The target is an ArsR family transcriptional regulator from Halococcus.

Target sequence: MTAFSESVEQQRFDRLMSLSPSAKLVFVVLQNDHPLTTQEIHEETLLPPRTARYALNKLTDADIINKRVNPHEPRSQLYTPQPVAER

Starting binder: MEEEEEETEEEEKEEQKRALEQMKRLEEKVEERARRRGEGPSEVPRRARLIMRLILNMEELEEEEEE

Computed backbone of the complex, before any changes:
């Protein structure tokens, strides 16, 4: 069934819960509207750019969001959320 | 003059309050958006539960820091 994948999604949820409020906000924004660039996330969250970038790095390092290079703008990255199980 | 830690603490509290307010606004928008789109009730409660869990966690951490 999906017991194995549910455990991974629960681990993501647990890691998300330990992150900063800014990281939590960034993740929620991505759940509602994805994929987004770093600039779009900064605009949607109203976080300072370096705060948003730090939050994105923490989320990526924790394997909670996925980062892709924009092939037309290599300095611009695209982010998508990975599934989490809030239970 | 002032200690960098003291000003950083005030800035962190303000950022946390802004993030919490934005989370609450997003919770309201998720519910309103789902109603407008006619999305099933199961999707609305799931998203709202996640946001609520995050809001409660952020409020819990804020309380510990105010001690």
């Amino acid at each position: 069934m999906t017991a194995f994948s549910e455990s991974v999604e629960q681990q993501r949820f647990d890691r998300l819960m330990s992150l900063s409020p800014s990281a939590k906000l960034v993740f929620v924004v991505l759940q509602n509207d994805h994929p987004l660039t770093t600039q779009e996330i900064h605009e949607e969250t109203l976080l300072p750019p370096r705060t948003a970038r730090y939050a994105l790095n923490k989320l990526t390092d924790a394997d909670i969001i996925n980062k892709r290079v924009n092939p037309h703008e290599p300095r611009s990255q695209l982010y998508t959320p990975q599934p989490v199980a809030e239970r | 003059m002032e200690e960098e830690e003291e000003e950083t603490e005030e800035e962190e509290k303000e950022e946390q309050k802004r993030a919490l307010e934005q989370m609450k606004r997003l919770e309201e928008k998720v519910e309103e958006r789902a109603r407008r789109r006619g999305e099933g009730p199961s999707e609305v409660p799931r998203r709202a539960r996640l946001i609520m869990r995050l809001i409660l966690n952020m409020e819990e951490l804020e309380e510990e820091e105010e001690e």

Every structure and binding effect here, however plausible, is a prediction rather than a measurement.

## Round 1: Along the first helix

The opening mutations are E15→Q + A19→G + L26→F. The binder's E15 grazes the target's P48 and T51, A19 sits against P21 and L25, and L26 meets V28. Together, the changes decrease predicted affinity, and no reliable pose emerges. Glycine may loosen the helix, or phenylalanine may crowd V28. The starting design remains the template.

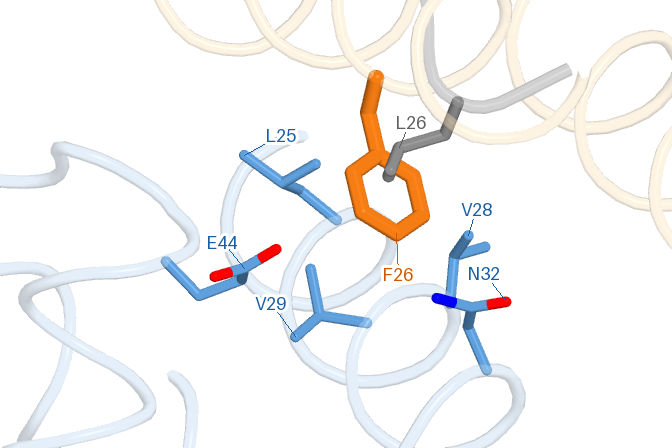
L26→F near the target's L25, V28 and V29, with the old side chain gray, the new one orange and target residues blue. In every panel, a dashed line is a polar contact in that particular model; the description keeps to bonds found in a majority of the models.

## Round 2: Both helices

In Q22→I + L50→V + R53→H, Q22 starts against the target's L25, and L50 against F13, F27 and V84. R53 touches F13 and hydrogen-bonds to the E86 backbone. The binder is expected to bind about as tightly, so the template stays.

I22 keeps the target's L25, V50 shifts to Q31, and H53 rests on F13 and E86. New contacts from the binder's E15 and L26 may offset the losses.

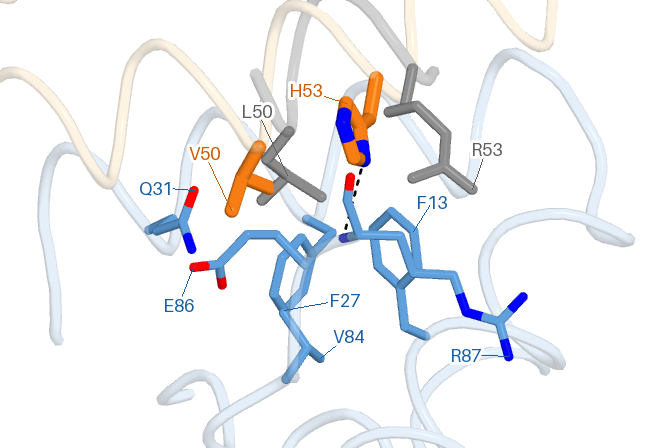
L50→V + R53→H beside the target's F13, F27, Q31 and E86.

## Round 3: Hydrophobic side chains

Next comes M23→F + L26→V + L54→F. M23 and L26 share the target's V28, M23 also covers L25, and L54 lies against L16 and K24. If the binder takes these on, engagement will likely be impaired, and they are dropped. The model cannot place it confidently, perhaps because rigid rings fit poorly where flexible chains sat.

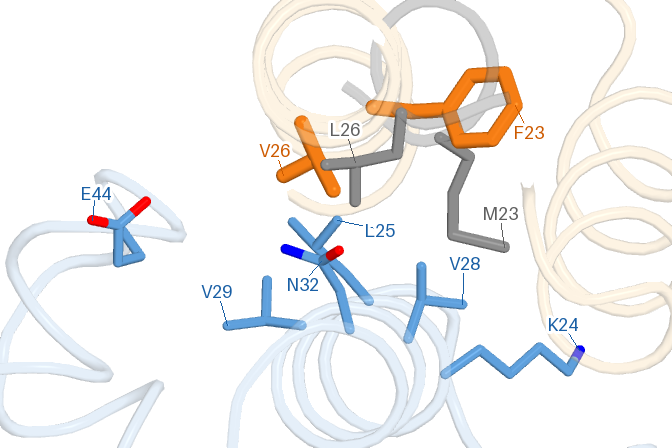
M23→F + L26→V around the target's L25 and V28.

## Round 4: Positions 19, 54 and 57

A19→L + L54→S + N57→Q alters the residue facing the target's P21 and L25, the one on L16 and K24, and an asparagine that touches M17 and hydrogen-bonds to K24. Predicted affinity falls, and the template is unchanged. With no dependable pose, crowding at 19 and lost hydrophobic contact at 54 are only guesses.

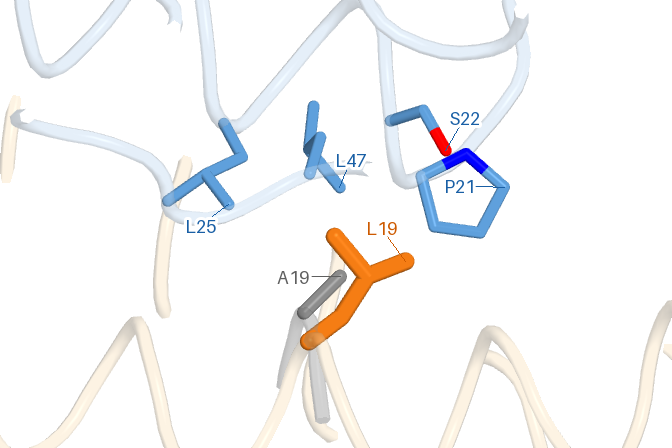
A19→L near the target's P21 and L25.

## Round 5: Positions 19, 50 and 58

A19→G + L50→Y + M58→A changes both A19 and M58 at the target's P21, along with L50 on the F13, F27 and V84 patch. Much weaker binding is expected, and the set is discarded. The pose is uncertain, but shrinking two side chains around P21 plausibly leaves it uncovered.

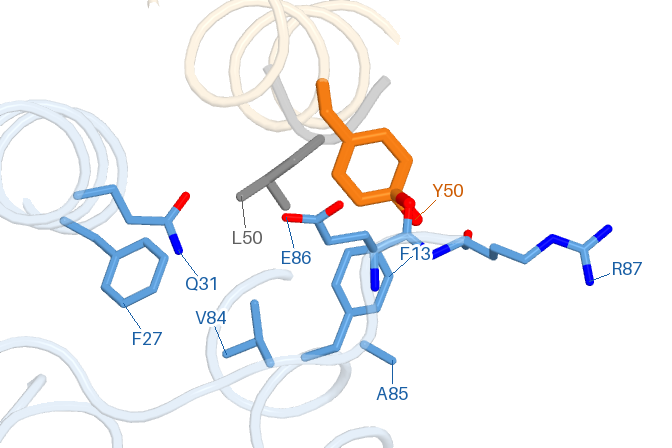
L50→Y near the target's F13, F27 and V84.

## Round 6: The second helix

R47→F + N57→Q pairs an arginine that has no steady target contact with the asparagine at the target's M17 and K24. Engagement will likely be enhanced, and this becomes the template.

F47 lies against the target's V28, Q31 and N32, adding buried surface. Q57 keeps the old contacts and also hydrogen-bonds to the M17 backbone, probably thanks to its extra length. Either could explain the gain.

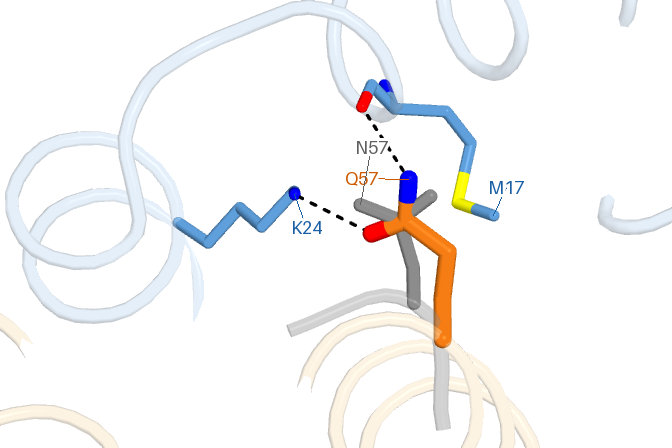
N57→Q with the target's M17 and K24.

## Round 7: Toward the N-terminus

The mutations are E2→D + E15→K + R18→H. In this template, E15 hydrogen-bonds to the target's T51, while E2 and R18 have no lasting partners. The changes increase predicted affinity and are carried forward.

D2 stays idle and K15 keeps the T51 bond. H18 touches the target's L46 and hydrogen-bonds to the T45 backbone, which the binder's Q22 releases. A compact ring that both packs and bonds may suit this spot.

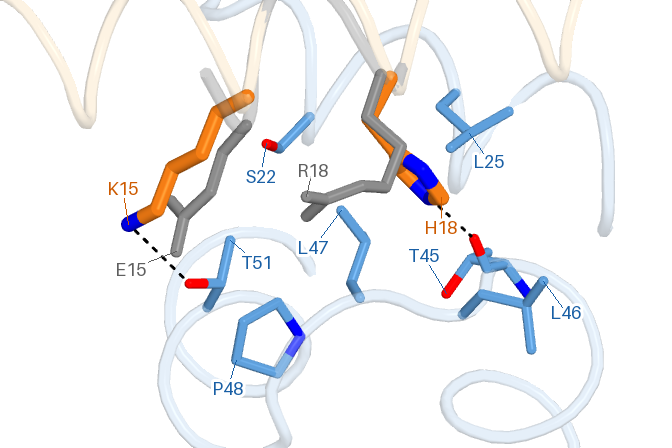
E15→K + R18→H near the target's T45, L46 and T51.

## Round 8: The periphery

In E4→N + R33→V + R46→S, E4 only brushes the target's R50, R46 brushes E86, and R33 hydrogen-bonds to N32. The binder is expected to bind far less tightly, so the template holds.

None of the replacements makes steady contact, and the binder's M23 loses the target's V28. The missing N32 bond and the loss of opposite charges near R50 and E86 could all contribute.

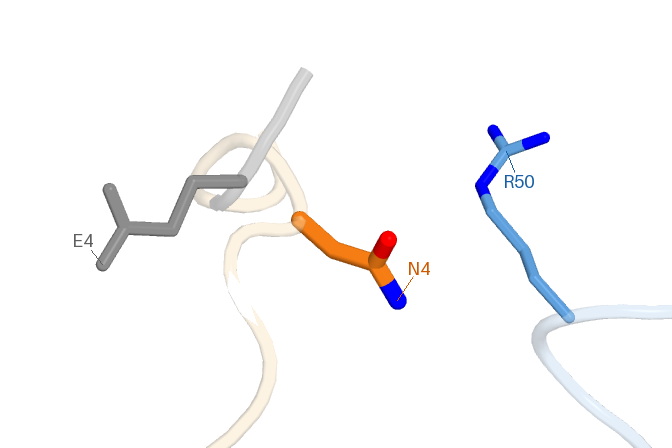
E4→N near the target's R50, with the old binder laid onto the new pose.

## Round 9: Polar contacts

K15→R + H18→Y + R49→E changes the residues bonded to the target's T51 and T45, and an arginine that forms a salt bridge with E86. Engagement will likely be severely impaired, and the set is rejected.

R15 trades T51 for the target's L47 and P48, while Y18 keeps the T45 bond but swaps L46 for L25. E49 hardly reaches E86. Turning that attraction into repulsion is a likely cost, despite extra packing by the binder's L50 and L54.

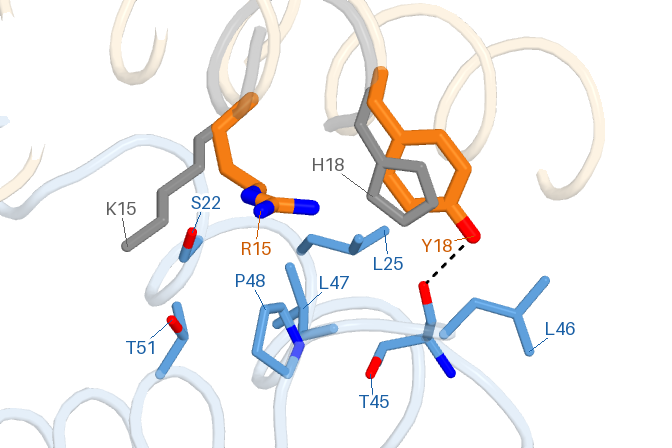
K15→R + H18→Y among the target's L25, T45, L46, L47 and T51.

## Round 10: Positions 3, 18 and 26

Before E3→L + H18→F + L26→E, E3 skims the target's R50, H18 engages T45 and L46, and L26 rests on V28 and N32. The changes lower predicted affinity and are left behind.

L3 has no steady contact. F18 keeps the target's L46, but its ring cannot hydrogen-bond to T45. E26 gains a bond to N32 while placing a charge against V28 and V29, probably a poor trade.

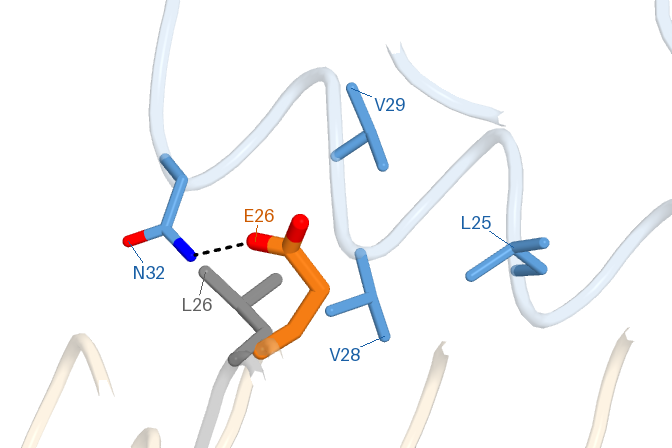
L26→E beside the target's V28, V29 and N32.

## Round 11: Aliphatic swaps

In M23→L + L26→I + M58→L, M23 covers the target's K24, L25 and V28, L26 meets V28 and N32, and M58 meets P21 and K24. Tighter binding is expected, making this the new template.

L23 keeps the target's L25 and V28, I26 keeps V28, and L58 keeps both partners. The binder's A19 slips off L25. Contacts alone don't explain the gain, though leucine has less flexibility to lose on binding than methionine.

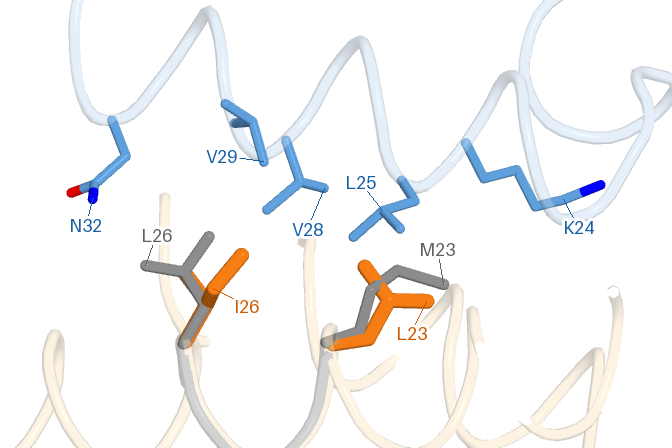
M23→L + L26→I near the target's L25 and V28.

## Round 12: Positions 19, 46 and 57

A19→G + R46→Q + Q57→H replaces the alanine on the target's P21, the arginine skirting E86, and the glutamine bonded to M17 and K24. Engagement will likely suffer badly, so the template stands. No trustworthy pose results. Histidine may miss glutamine's hydrogen bonds, and helix-weakening glycine at 19 is again a suspect.

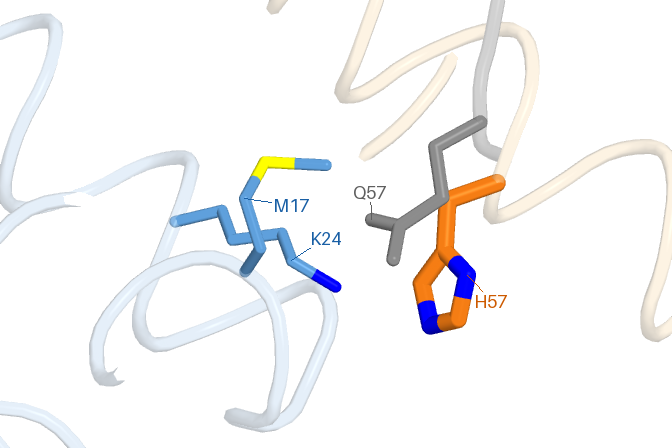
Q57→H by the target's M17 and K24.

## Round 13: Positions 22, 40 and 44

In Q22→M + G40→S + V44→D, only Q22 has a steady target contact, with L25. Predicted affinity rises, and all three join the template.

M22 spans the target's L25 and T45, plausibly a better setting for a hydrophobic chain than for an amide. S40 and D44 remain off the interface, though they could influence the binder's fold.

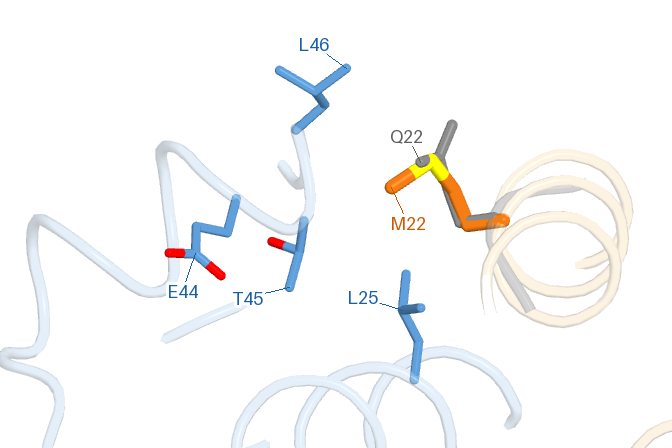
Q22→M near the target's L25 and T45.

## Round 14: Along the second helix

R46→H + L50→Y + L54→I alters R46 at the fringe of the target's E86, L50 on F13 and V84, and L54 on L16 and K24. The binder is expected to bind much less tightly, and the mutations are set aside.

H46 has no steady partner, Y50 adds the target's F27, and I54 shifts from L16 to M17. The binder's R53 gains a salt bridge to E86 but loses its R87 backbone bond, and L58 leaves K24. The new shapes may disturb their neighbours' fit.

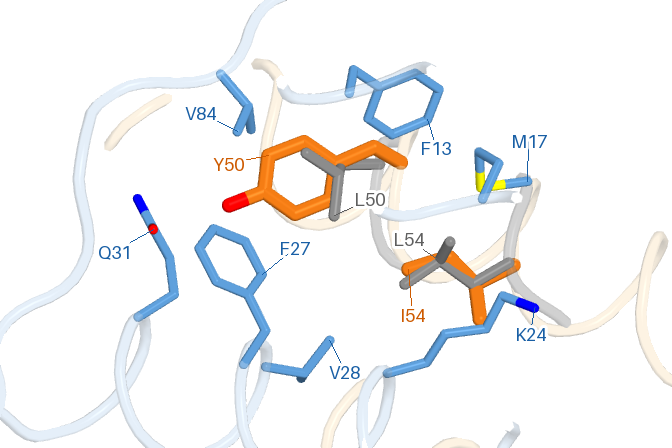
L50→Y + L54→I near the target's F13, M17, K24 and F27.

## Round 15: Around the target's P21

In Q16→V + S40→T + L58→D, Q16 and L58 both touch the target's P21, L58 also meets K24, and S40 has no steady contact. Engagement will likely be greatly impaired, leaving the template as it is. The binder finds no convincing pose. Aspartate probably suits proline's nonpolar ring poorly, even with a lysine nearby.

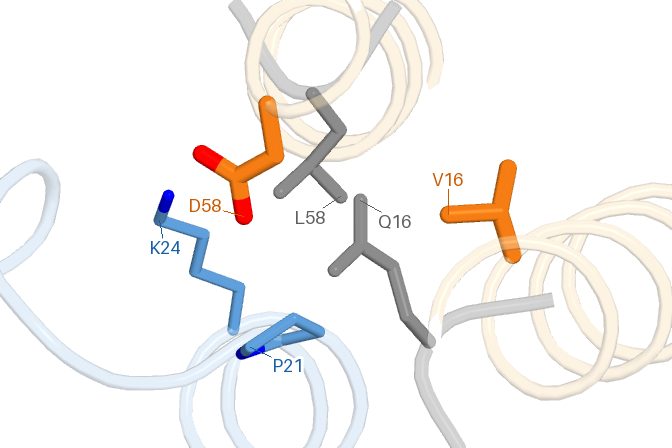
Q16→V + L58→D near the target's P21 and K24.

## Round 16: Positions 33, 47 and 54

R33→D + F47→L + L54→Y replaces the arginine bonded to the target's N32, the ring on V28, Q31 and N32, and the leucine on L16 and K24. Predicted affinity drops sharply, and nothing is kept. The pose is unresolved, but shorter side chains may lose their hold around N32, and tyrosine may be too bulky at 54.

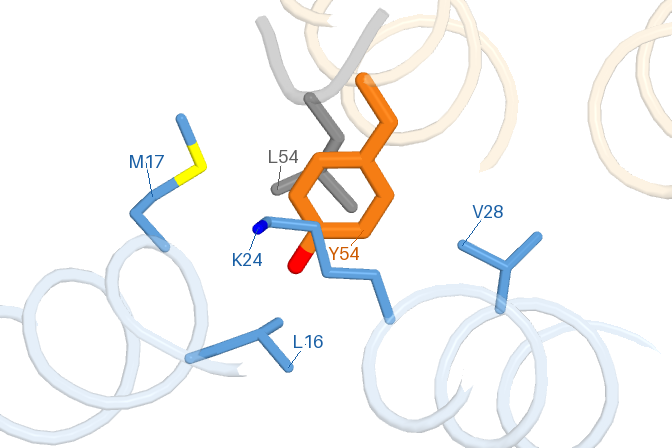
L54→Y near the target's L16 and K24.

## Round 17: Near the N-terminus

In E3→Q + E4→M + K15→E, neither glutamate now has steady contact, while K15 hydrogen-bonds to the target's T51. Binding is expected to stay about the same, so the template remains.

Q3 and M4 stay unengaged, and E15 bonds instead to the side chain and backbone of the target's S22. Position 15 apparently accepts either charge, given a hydrogen-bond partner.

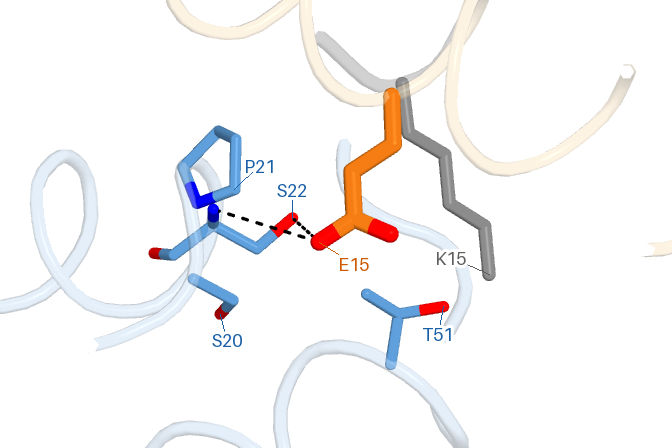
K15→E with the target's S22 and T51.

## Round 18: Positions 16, 51 and 57

Q16→I + I51→A + Q57→I changes the residues facing the target's P21, V28, and the M17 and K24 pair, respectively. Engagement will likely be much poorer, and the set is dropped. There is no secure pose, but isoleucine cannot make Q57's side-chain hydrogen bonds, and alanine may leave a gap over V28.

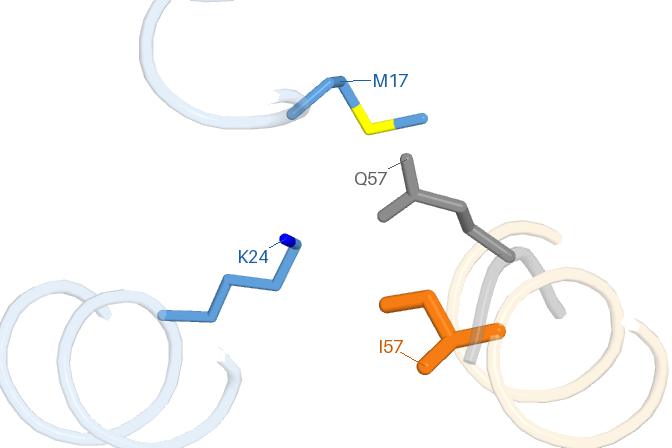
Q57→I near the target's M17 and K24, with the variant laid onto the earlier design's pose.

## What the target wants

The best design comes from round 13 and includes the mutations of rounds 6, 7 and 11. It is predicted to bind far better than the start, with a confidently modelled interface.

Final binder: MDEEEEETEEEEKEKQKHALEMLKRIEEKVEERARRRGESPSEDPRFARLIMRLILQLEELEEEEEE

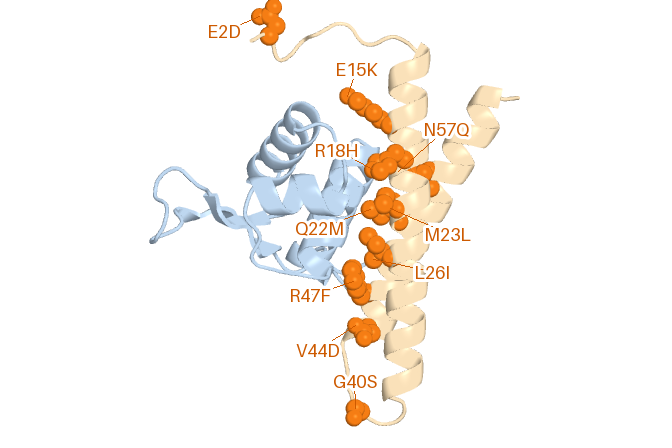
The final complex, with the target pale blue, the binder pale orange and side chains that differ from the start as orange spheres.

The predictions favor hydrophobic coverage of the target's helical face from P21 to V28. That means a small alanine at binder position 19, methionine at 22, and leucine or isoleucine at 23, 26, 51 and 58. F47 extends the coverage toward the target's Q31 and N32, while the binder's L50 and L54 cover F13 and L16.

Around this core, they favor polar side chains with specific partners: the binder's H18 for the target's T45 backbone, Q57 for M17 and K24, R33 for N32, R49 for E86, and R53 for the R87 backbone. Q16 stays against the target's P21, and position 15 can be lysine or glutamate.

Since mutations always came in groups, the warnings are inferences. The predictions argue against glycine at 19, tyrosine at 50, replacing L54, shrinking I51 or L58, and putting an acid at 26, 49 or 58.